# Fitting an antibody to phage tail protein E

How does an antibody grip a surface that mixes greasy side chains with charged ones? Covering hydrocarbon is usually favorable, but pulling water away from a charge is costly unless a suitable partner takes its place. Phage tail protein E from Moraxellaceae poses this problem to our binder, an antibody Fv.

Target: MTEQQQTENRDILQQDSQRIDLDSPLMMGDLKIESLEIRKPNVAALQGIKLSDLAQGDTLAICTVLPRVCTPSLTKAQIAQLDPADLAQIGGVFVLFLQPKSVRAEMLRQL

Starting design: VH: QVQLVQSGAEVKKPGASVKVSCKAFGYIFTMQLIHWVRQAPGQGLEWVGWILAGTDGTNYAQKFQGRVTMTRDTSISTAYMELSRLRSDDTAVYYCARSIPYLRFLDIWGQGTMVTVSS VL: DIQMTQSPSSVSASVGDRVTIACRASESIGSFLNWYQQRPGKAPQLLIYAASRLRSGVPSRFSGSGSGTDFTLTINSLQPEDFATYYCQQGRTSRFTFGGGTKLEIK

In silico complex, binder last:
């Protein structure tokens, strides 16, 4: 149990996909979207933006990459209506994904 | 290790403002949400809000909307909370604490800053 | 915002006792429920996250359970260092809310 819990903690930060539960759900017609699954972007997903902009949480960079890596798929109009607090957390996920695994593993050791 | 160190105690009069600092040591500051949580004497914990250190993104509890401003200076790994139009019931220990985005728990806490508001 | 209700507000117990503390959310929070221990004059410390996952270094006599709206913290075989105040906190949204606290006192 303690050993299993320590393994699970370590796995959370090493995953190539992260779930964000939205503070303000999006509406897709009448369907309510309450969470997003965000995959670690590959090089193709990063094309057209500066990595430094994404690493600094630039809104345009976040909104450009997000539709390439987000489930469910979101339109540009839906992304534009995200609550700023949710966008900030999405940006934090991208900042985390841009870190080497060794840096992410060190963060986990503090748990 | 990651450590959060806060500025010292403050005594203020009603109507004034207070600005508390929270300096981070350790890992990359821009990967953290810095939360502020307060505790009035003998009372429970009350969440004030957070700032995402890398982006200036903030989220405030409804009770504090319009009176609180959270900022940061990434060059010195420091977050700030400013609370304006102070009242006597704002007397509390103010804690900063971090979370990793999407991991919604507070794993590292500062030592607390006592803010006393008295006439 | 999601309200968190903790009970009891205080409890008296002896070393060696088993204590259970309840936390109830005003709406479902899944397993996004955390527990903190606060000793007098100290900052809170994370004890349990994701309802049941112990932070590294937390003794196995602590356990958490529940999902949805109803959660419990259980301390088996209380030790002298366990007399503190315990708080639950929902992390379902980034706008955290805390329970009112449960003060655990020595009988």
């Amino acid at each position: 149990m303690t050993e299993q819990q320590q393994t699970e903690n370590r796995d959370i930060l090493q995953q190539d996909s992260q779930r964000i539960d939205l503070d303000s759900p999006l509406m897709m017609g009448d369907l309510k979207i309450e969470s997003l699954e965000i995959r670690k972007p590959n090089v193709a997903a990063l094309q057209g933006i500066k990595l430094s902009d994404l690493a600094q949480g630039d809104t345009l960079a976040i909104c450009t990459v997000l539709p390439r890596v987000c489930t469910p798929s979101l339109t540009k109009a839906q992304i534009a209506q995200l609550d700023p607090a949710d966008l900030a957390q999405i940006g934090g996920v991208f900042v985390l994904f841009l870190q080497p695994k060794s840096v992410r593993a060190e963060m986990l050791r503090q748990l | 290790q990651v450590q959060l160190v806060q500025s010292g105690a403050e005594v203020k009069k009603p109507g004034a403002s207070v600005k508390v600092s929270c300096k981070a040591f350790g890992y990359i500051f821009t990967m953290q949400l810095i939360h502020w949580v307060r505790q009035a004497p003998g009372q429970g914990l009350e969440w004030v809000g957070w700032i995402l250190a890398g982006t200036d993104g903030t989220n405030y509890a409804q009770k504090f909307q319009g009176r609180v401003t959270m900022t940061r200076d990434t060059s010195i790994s420091t977050a700030y909370m400013e609370l304006s139009r102070l009242r006597s019931d704002d007397t509390a220990v103010y804690y900063c604490a971090r979370s990793i985005p999407y991991l919604r728990f507070l794993d590292i806490w500062g030592q607390g800053t006592m803010v006393t508001v008295s006439s | 915002d999601i309200q968190m209700t903790q009970s009891p507000s205080s409890v008296s117990a002896s070393v060696g006792d088993r204590v259970t503390i309840a936390c109830r959310a005003s709406e479902s929070i899944g397993s996004f429920l955390n527990w903190y221990q606060q000793r007098p004059g100290k900052a809170p410390q994370l004890l349990i996250y994701a309802a049941s996952r112990l932070r590294s270094g937390v003794p196995s006599r602590f356990s958490g359970s529940g999902s949805g709206t109803d959660f419990t913290l259980t301390i088996n075989s209380l030790q002298p260092e366990d007399f503190a105040t315990y708080y639950c906190q929902q992390g379902r949204t980034s706008r955290f809310t805390f329970g009112g606290g449960t003060k655990l006192e020595i009988k």

Structures and outcomes alike are computed rather than measured, with each effect judged by comparing modelled interfaces. The prefixes H: and L: mark the binder's heavy and light chains, and unprefixed residues belong to the target. Numbering is sequential along each chain. Each variant builds on the current lead, the best design so far.

## 1. H:Leu52Asn + H:Asp107Asn

The starting design has no reliable placement on the target, so its contacts are unknown. What happens when two heavy-chain loop residues become asparagine?

Prediction: The variant ranks lower and is dropped. Its placement is also uncertain, leaving no contacts to explain why.

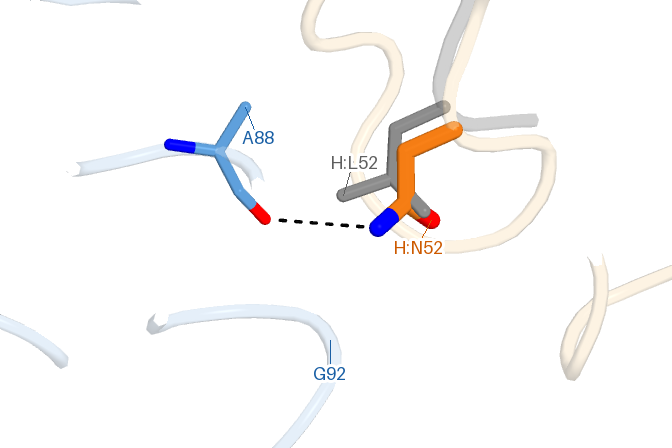
H:Leu52Asn near Ala88 and Gly92, with the old side chain gray, the new one orange and target residues blue. Here and below, any dashes link polar atoms that lie close in one sampled model; the description keeps to bonds found in a majority of the models.

## 2. L:Gly30Arg

What if this CDR-L1 glycine, whose partners are likewise unknown, becomes arginine?

Prediction: The change is predicted to strengthen binding greatly, and the variant becomes the current lead. The arginine forms a salt bridge with Asp21, which probably outweighs repulsion from nearby Arg19.

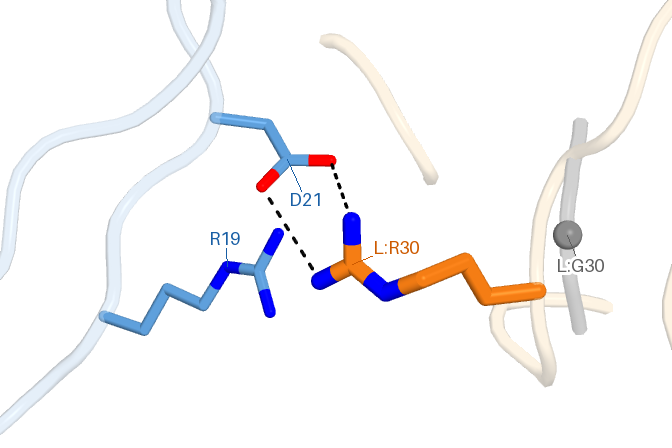
L:Gly30Arg with Arg19 and Asp21.

## 3. H:Gly57Val

H:Gly57 in CDR-H2 makes no consistent target contact. How does valine fare here?

Prediction: It ranks lower, so glycine stays. Valine reaches Ala88, but H:Arg98, H:Ile100 and H:Arg104 each lose a contact, suggesting that the local gain unsettles CDR-H3 in this design.

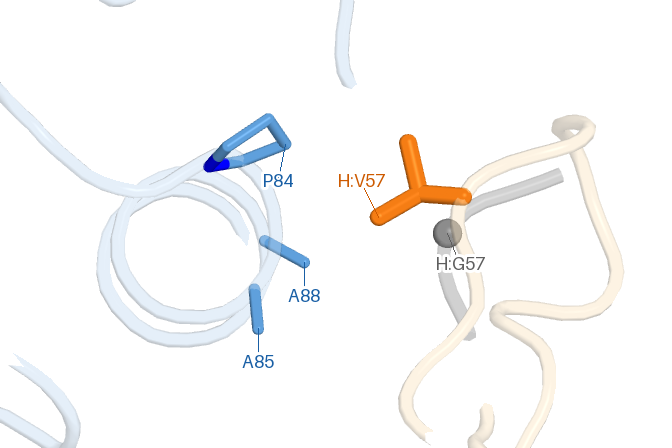
H:Gly57Val with Pro84, Ala85 and Ala88.

## 4. H:Met31Lys

H:Met31 in CDR-H1 rests against Gln99 and Met107. Can lysine take its place?

Prediction: The change is predicted to be severely damaging and is set aside. The binder no longer has a well-defined position, perhaps because a charge is hard to accommodate beside Met107.

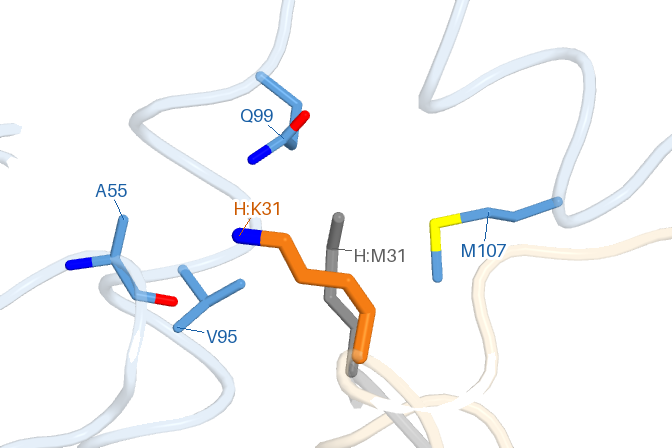
H:Met31Lys overlaid on the earlier design's pose, with Val95, Gln99 and Met107.

## 5. L:Ser94His

L:Ser94 in CDR-L3 hydrogen-bonds to Asp23 through both backbone and side chain. What does histidine do?

Prediction: It ranks far lower, and serine remains. Histidine bonds to Asp86 and the Ala85 backbone but merely touches Asp23. The H:Asn59 bond to Asp23 and the L:Arg92 bridge to Asp21 also vanish, so the larger ring probably disrupts this polar network.

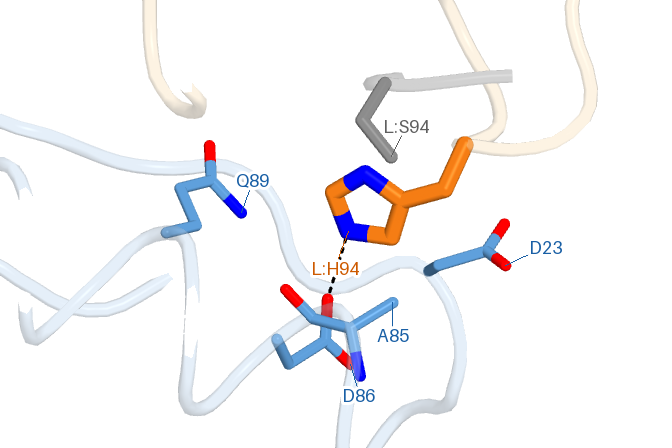
L:Ser94His with Asp23, Ala85, Asp86 and Gln89.

## 6. H:Asn59Lys

H:Asn59 in CDR-H2 hydrogen-bonds to Asp23 and touches Ala85. Does a positive charge suit this spot?

Prediction: Lysine is predicted to weaken binding sharply and is not kept. No dependable complex emerges. Despite its complementary charge, lysine may be too long to replace asparagine's bond.

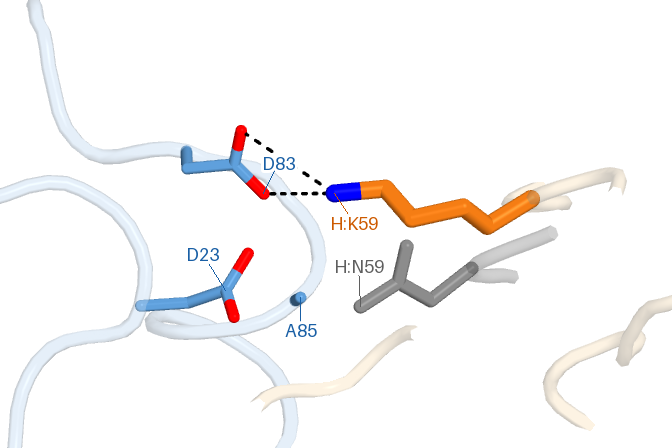
H:Asn59Lys with Asp23, Asp83 and Ala85.

## 7. L:Arg92Asn

L:Arg92 in CDR-L3 forms salt bridges with Asp21 and Glu34. How does a neutral amide compare?

Prediction: The variant ranks far lower, so arginine stays. The binding arrangement becomes uncertain, plausibly because asparagine lacks the charge and reach to span both acids.

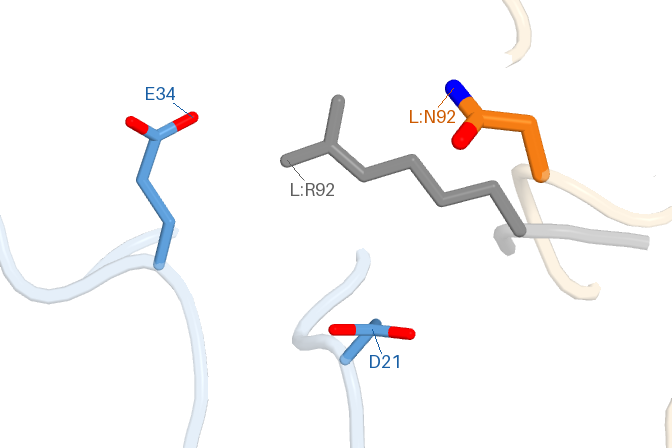
L:Arg92Asn with Asp21 and Glu34.

## 8. H:Pro101Asp

H:Pro101 in CDR-H3 lies against Gly92. What follows from swapping it for aspartate?

Prediction: The swap is predicted to be strongly deleterious and is discarded. Aspartate touches Gln89, while H:Ile100 loses Leu108 and L:Tyr49 loses Leu111. Proline's rigid ring may hold the loop in a shape that supports those contacts.

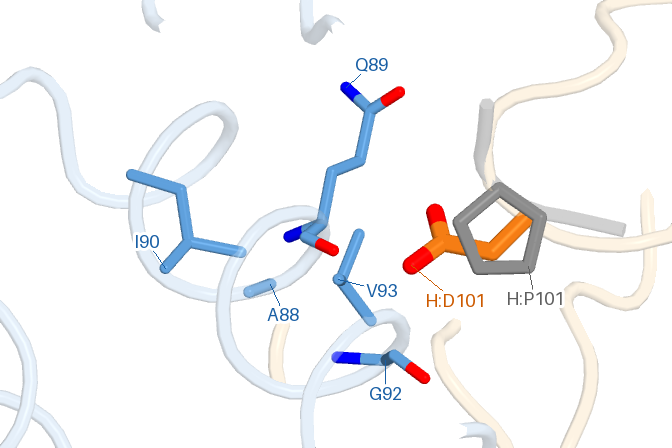
H:Pro101Asp with Gln89, Gly92 and Val93.

## 9. H:Leu33Ile + L:Arg55Ser + L:Ser94Lys

H:Leu33 in CDR-H1 grazes Gln89, L:Arg55 in CDR-L2 bonds to the Gln110 backbone and touches Leu111, and L:Ser94 bonds to Asp23. What if all three change?

Prediction: The combination ranks far lower, and the current lead stands. The binder cannot be placed reliably. Lost hydrogen bonds are a plausible cause, but no single change can be blamed.

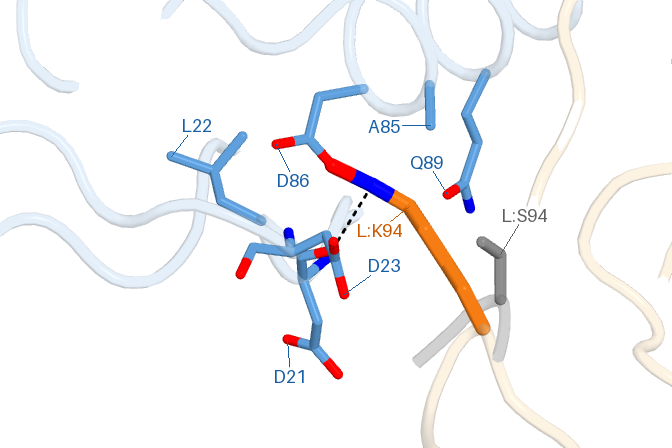
L:Ser94Lys with Asp21, Asp23 and Asp86.

## 10. L:Tyr49Ala

The framework residue L:Tyr49 leans on Leu111. What is the effect of removing its ring?

Prediction: The variant is predicted to bind more weakly and is dropped. Alanine makes no lasting contact, and CDR-H3 loses links to Met107 and Leu13. A ring here probably helps seat the target's C-terminal end.

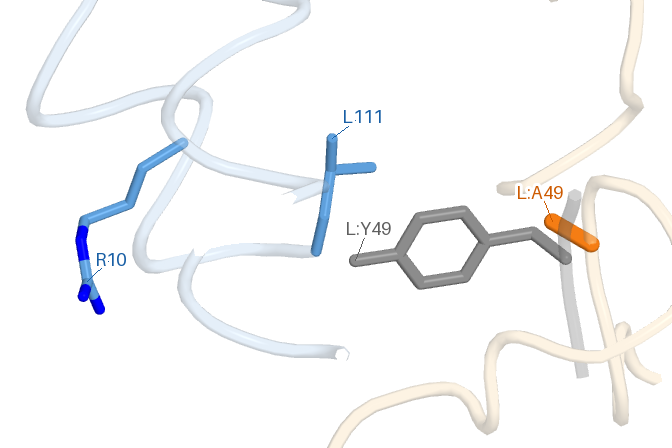
L:Tyr49Ala with Arg10 and Leu111.

## 11. H:Arg98His

H:Arg98 in CDR-H3 hydrogen-bonds to the Met107 backbone. Can histidine fill that role?

Prediction: It ranks lower, and arginine is retained. Histidine has no steady target partner, and H:Ile100 loses Leu108. The shorter side chain probably cannot span the gap.

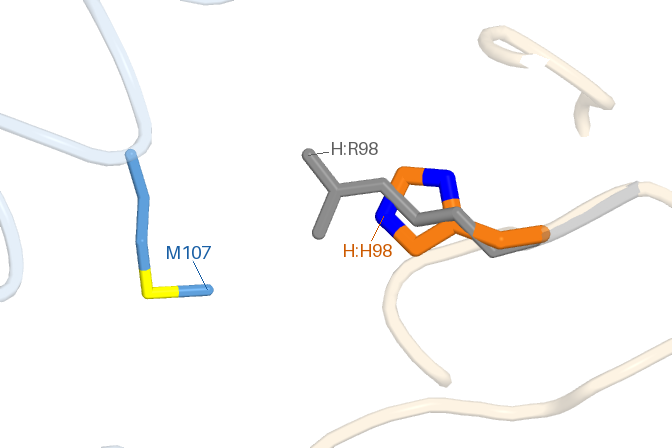
H:Arg98His with Met107.

## 12. H:Gly54Ala + L:Ser56Gly + L:Ser94Asp

H:Gly54 in CDR-H2 brushes Gln56, L:Ser56 in CDR-L2 shares a backbone hydrogen bond with Leu111, and L:Ser94 bonds to Asp23. How do these replacements fare together?

Prediction: The set is predicted to be highly damaging and is left behind. No clear pose remains. Repulsion between the new aspartate and Asp23 is plausible, though the three effects cannot be separated.

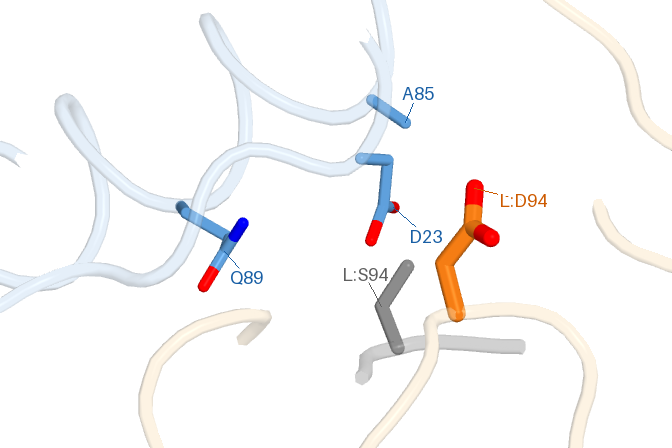
L:Ser94Asp with Asp23, Ala85 and Gln89.

## 13. H:Tyr102Phe

H:Tyr102 in CDR-H3 sits among Ile12, Leu13, Gln18, Val93 and Leu96. What happens without its hydroxyl?

Prediction: The change is predicted to be beneficial and joins the current lead. The ring trades Ile12 for Ile20, while H:Met31 gains Leu96 and L:Phe32 gains Asp21. This mostly nonpolar pocket probably prefers a ring with no hydroxyl to bury.

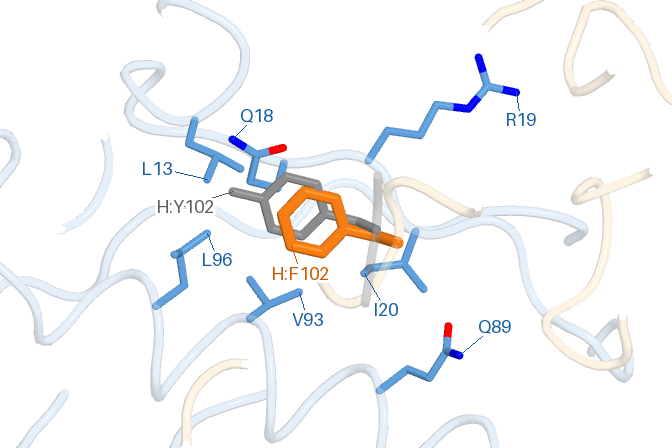
H:Tyr102Phe with Leu13, Gln18, Ile20, Val93 and Leu96.

## 14. L:Arg95Lys

L:Arg95 in CDR-L3 only skims Asp23. Does it matter which positive residue sits here?

Prediction: Lysine ranks lower and is not adopted. It skims Asp23 too, but neighboring L:Thr93 loses its contact with that residue. A small loop shift is possible, though the contacts explain little.

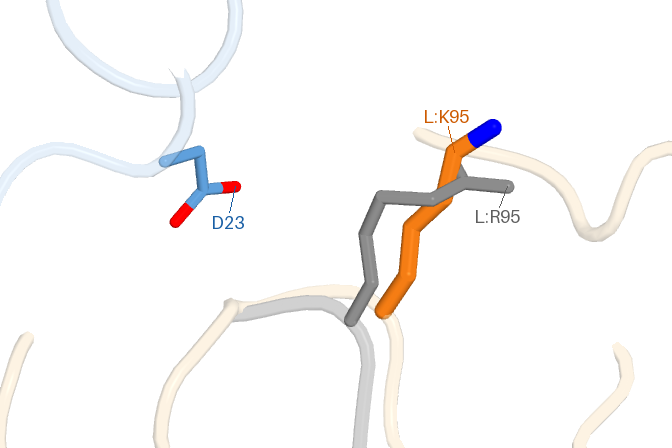
L:Arg95Lys with Asp23.

## 15. H:Gly54Leu + H:Gly57Val + L:Phe32Tyr

H:Gly54 and H:Gly57 lightly brush Gln56 and Ala88 respectively, while L:Phe32 in CDR-L1 lies against Asp21. What do three larger residues bring?

Prediction: The variant is predicted to bind more tightly and becomes the current lead. Leucine settles against Gln56, valine meets Ala88, and tyrosine adds a hydrogen bond to Asp21. These gains apparently outweigh packing lost by H:Trp50 and H:Asn59. Valine alone ranks lower in variant 3, so it may depend on its new surroundings or simply be carried by the other changes.

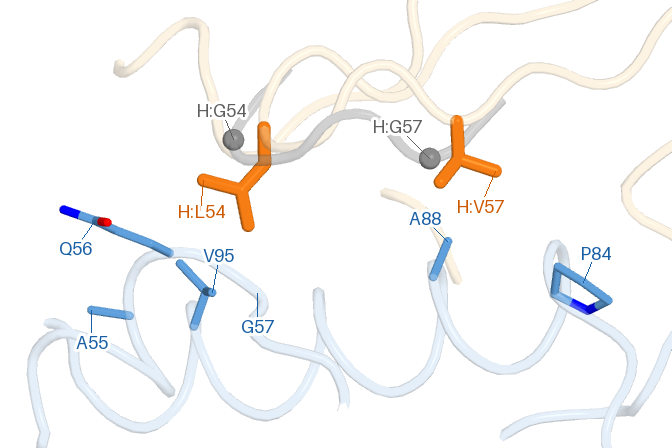
H:Gly54Leu + H:Gly57Val with Gln56, Gly57, Ala88 and Val95.

## 16. H:Leu52Asn

H:Leu52 in CDR-H2 rests on Ala88. How does asparagine fare as the only change?

Prediction: It is predicted to weaken binding, so leucine stays. Asparagine still touches Ala88, nearby contacts rearrange, and L:Thr93 loses Asp23. A polar amide is probably a poorer match for alanine's methyl group, consistent with variant 1.

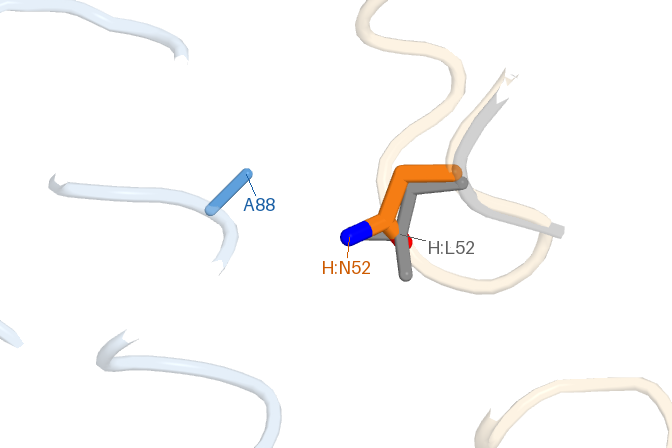
H:Leu52Asn with Ala88.

## 17. H:Met31Thr + L:Tyr49His

H:Met31 now touches Val95, Leu96, Gln99 and Met107. L:Tyr49 hydrogen-bonds to Asn9 and contacts Ile12 and Leu111. What if both shrink?

Prediction: The pair is predicted to be advantageous and is carried forward. Threonine keeps Val95 and Leu96 without lysine's charge, and histidine holds Asn9 and, unlike alanine, Leu111. H:Leu33 and H:Leu54 gain contacts while H:Phe102 loses some. The interface may settle better overall, but neither change can be credited alone.

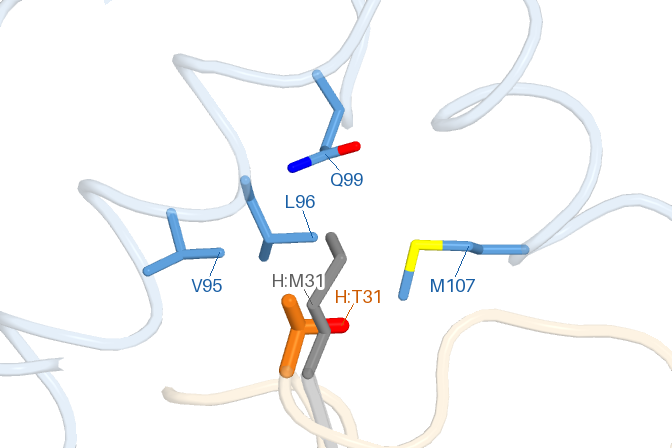
H:Met31Thr with Val95, Leu96, Gln99 and Met107.

## What this target wants

Variant 17 is the best overall, ranking far above the start with a confidently modelled interface. It carries H:Met31Thr + H:Gly54Leu + H:Gly57Val + H:Tyr102Phe + L:Gly30Arg + L:Phe32Tyr + L:Tyr49His.

Final design: VH: QVQLVQSGAEVKKPGASVKVSCKAFGYIFTTQLIHWVRQAPGQGLEWVGWILALTDVTNYAQKFQGRVTMTRDTSISTAYMELSRLRSDDTAVYYCARSIPFLRFLDIWGQGTMVTVSS VL: DIQMTQSPSSVSASVGDRVTIACRASESIRSYLNWYQQRPGKAPQLLIHAASRLRSGVPSRFSGSGSGTDFTLTINSLQPEDFATYYCQQGRTSRFTFGGGTKLEIK

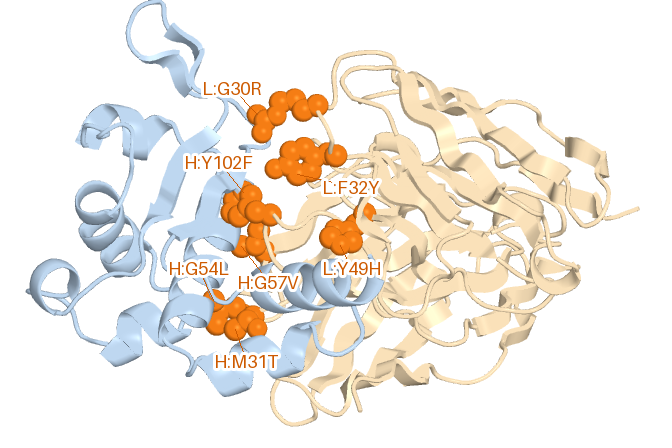
The final complex, with the target pale blue, the binder pale orange and side chains that differ from the start as orange spheres.

At the acidic patch of Asp21, Asp23 and Glu34, the predictions favor long positive side chains, L:Arg30 and L:Arg92, alongside compact neutral hydrogen bonders, L:Ser94 and H:Asn59. On the less polar surface, they favor rigid H:Pro101, hydrophobic H:Phe102 and H:Leu52, and an uncharged residue such as H:Thr31. Near the target's C-terminus, they favor the reach of H:Arg98 and a ring such as L:His49.

The changes to avoid, by these predictions, are those that put charge against nonpolar patches, shorten the contacting arginines, or crowd Asp23 with larger side chains, even positive ones.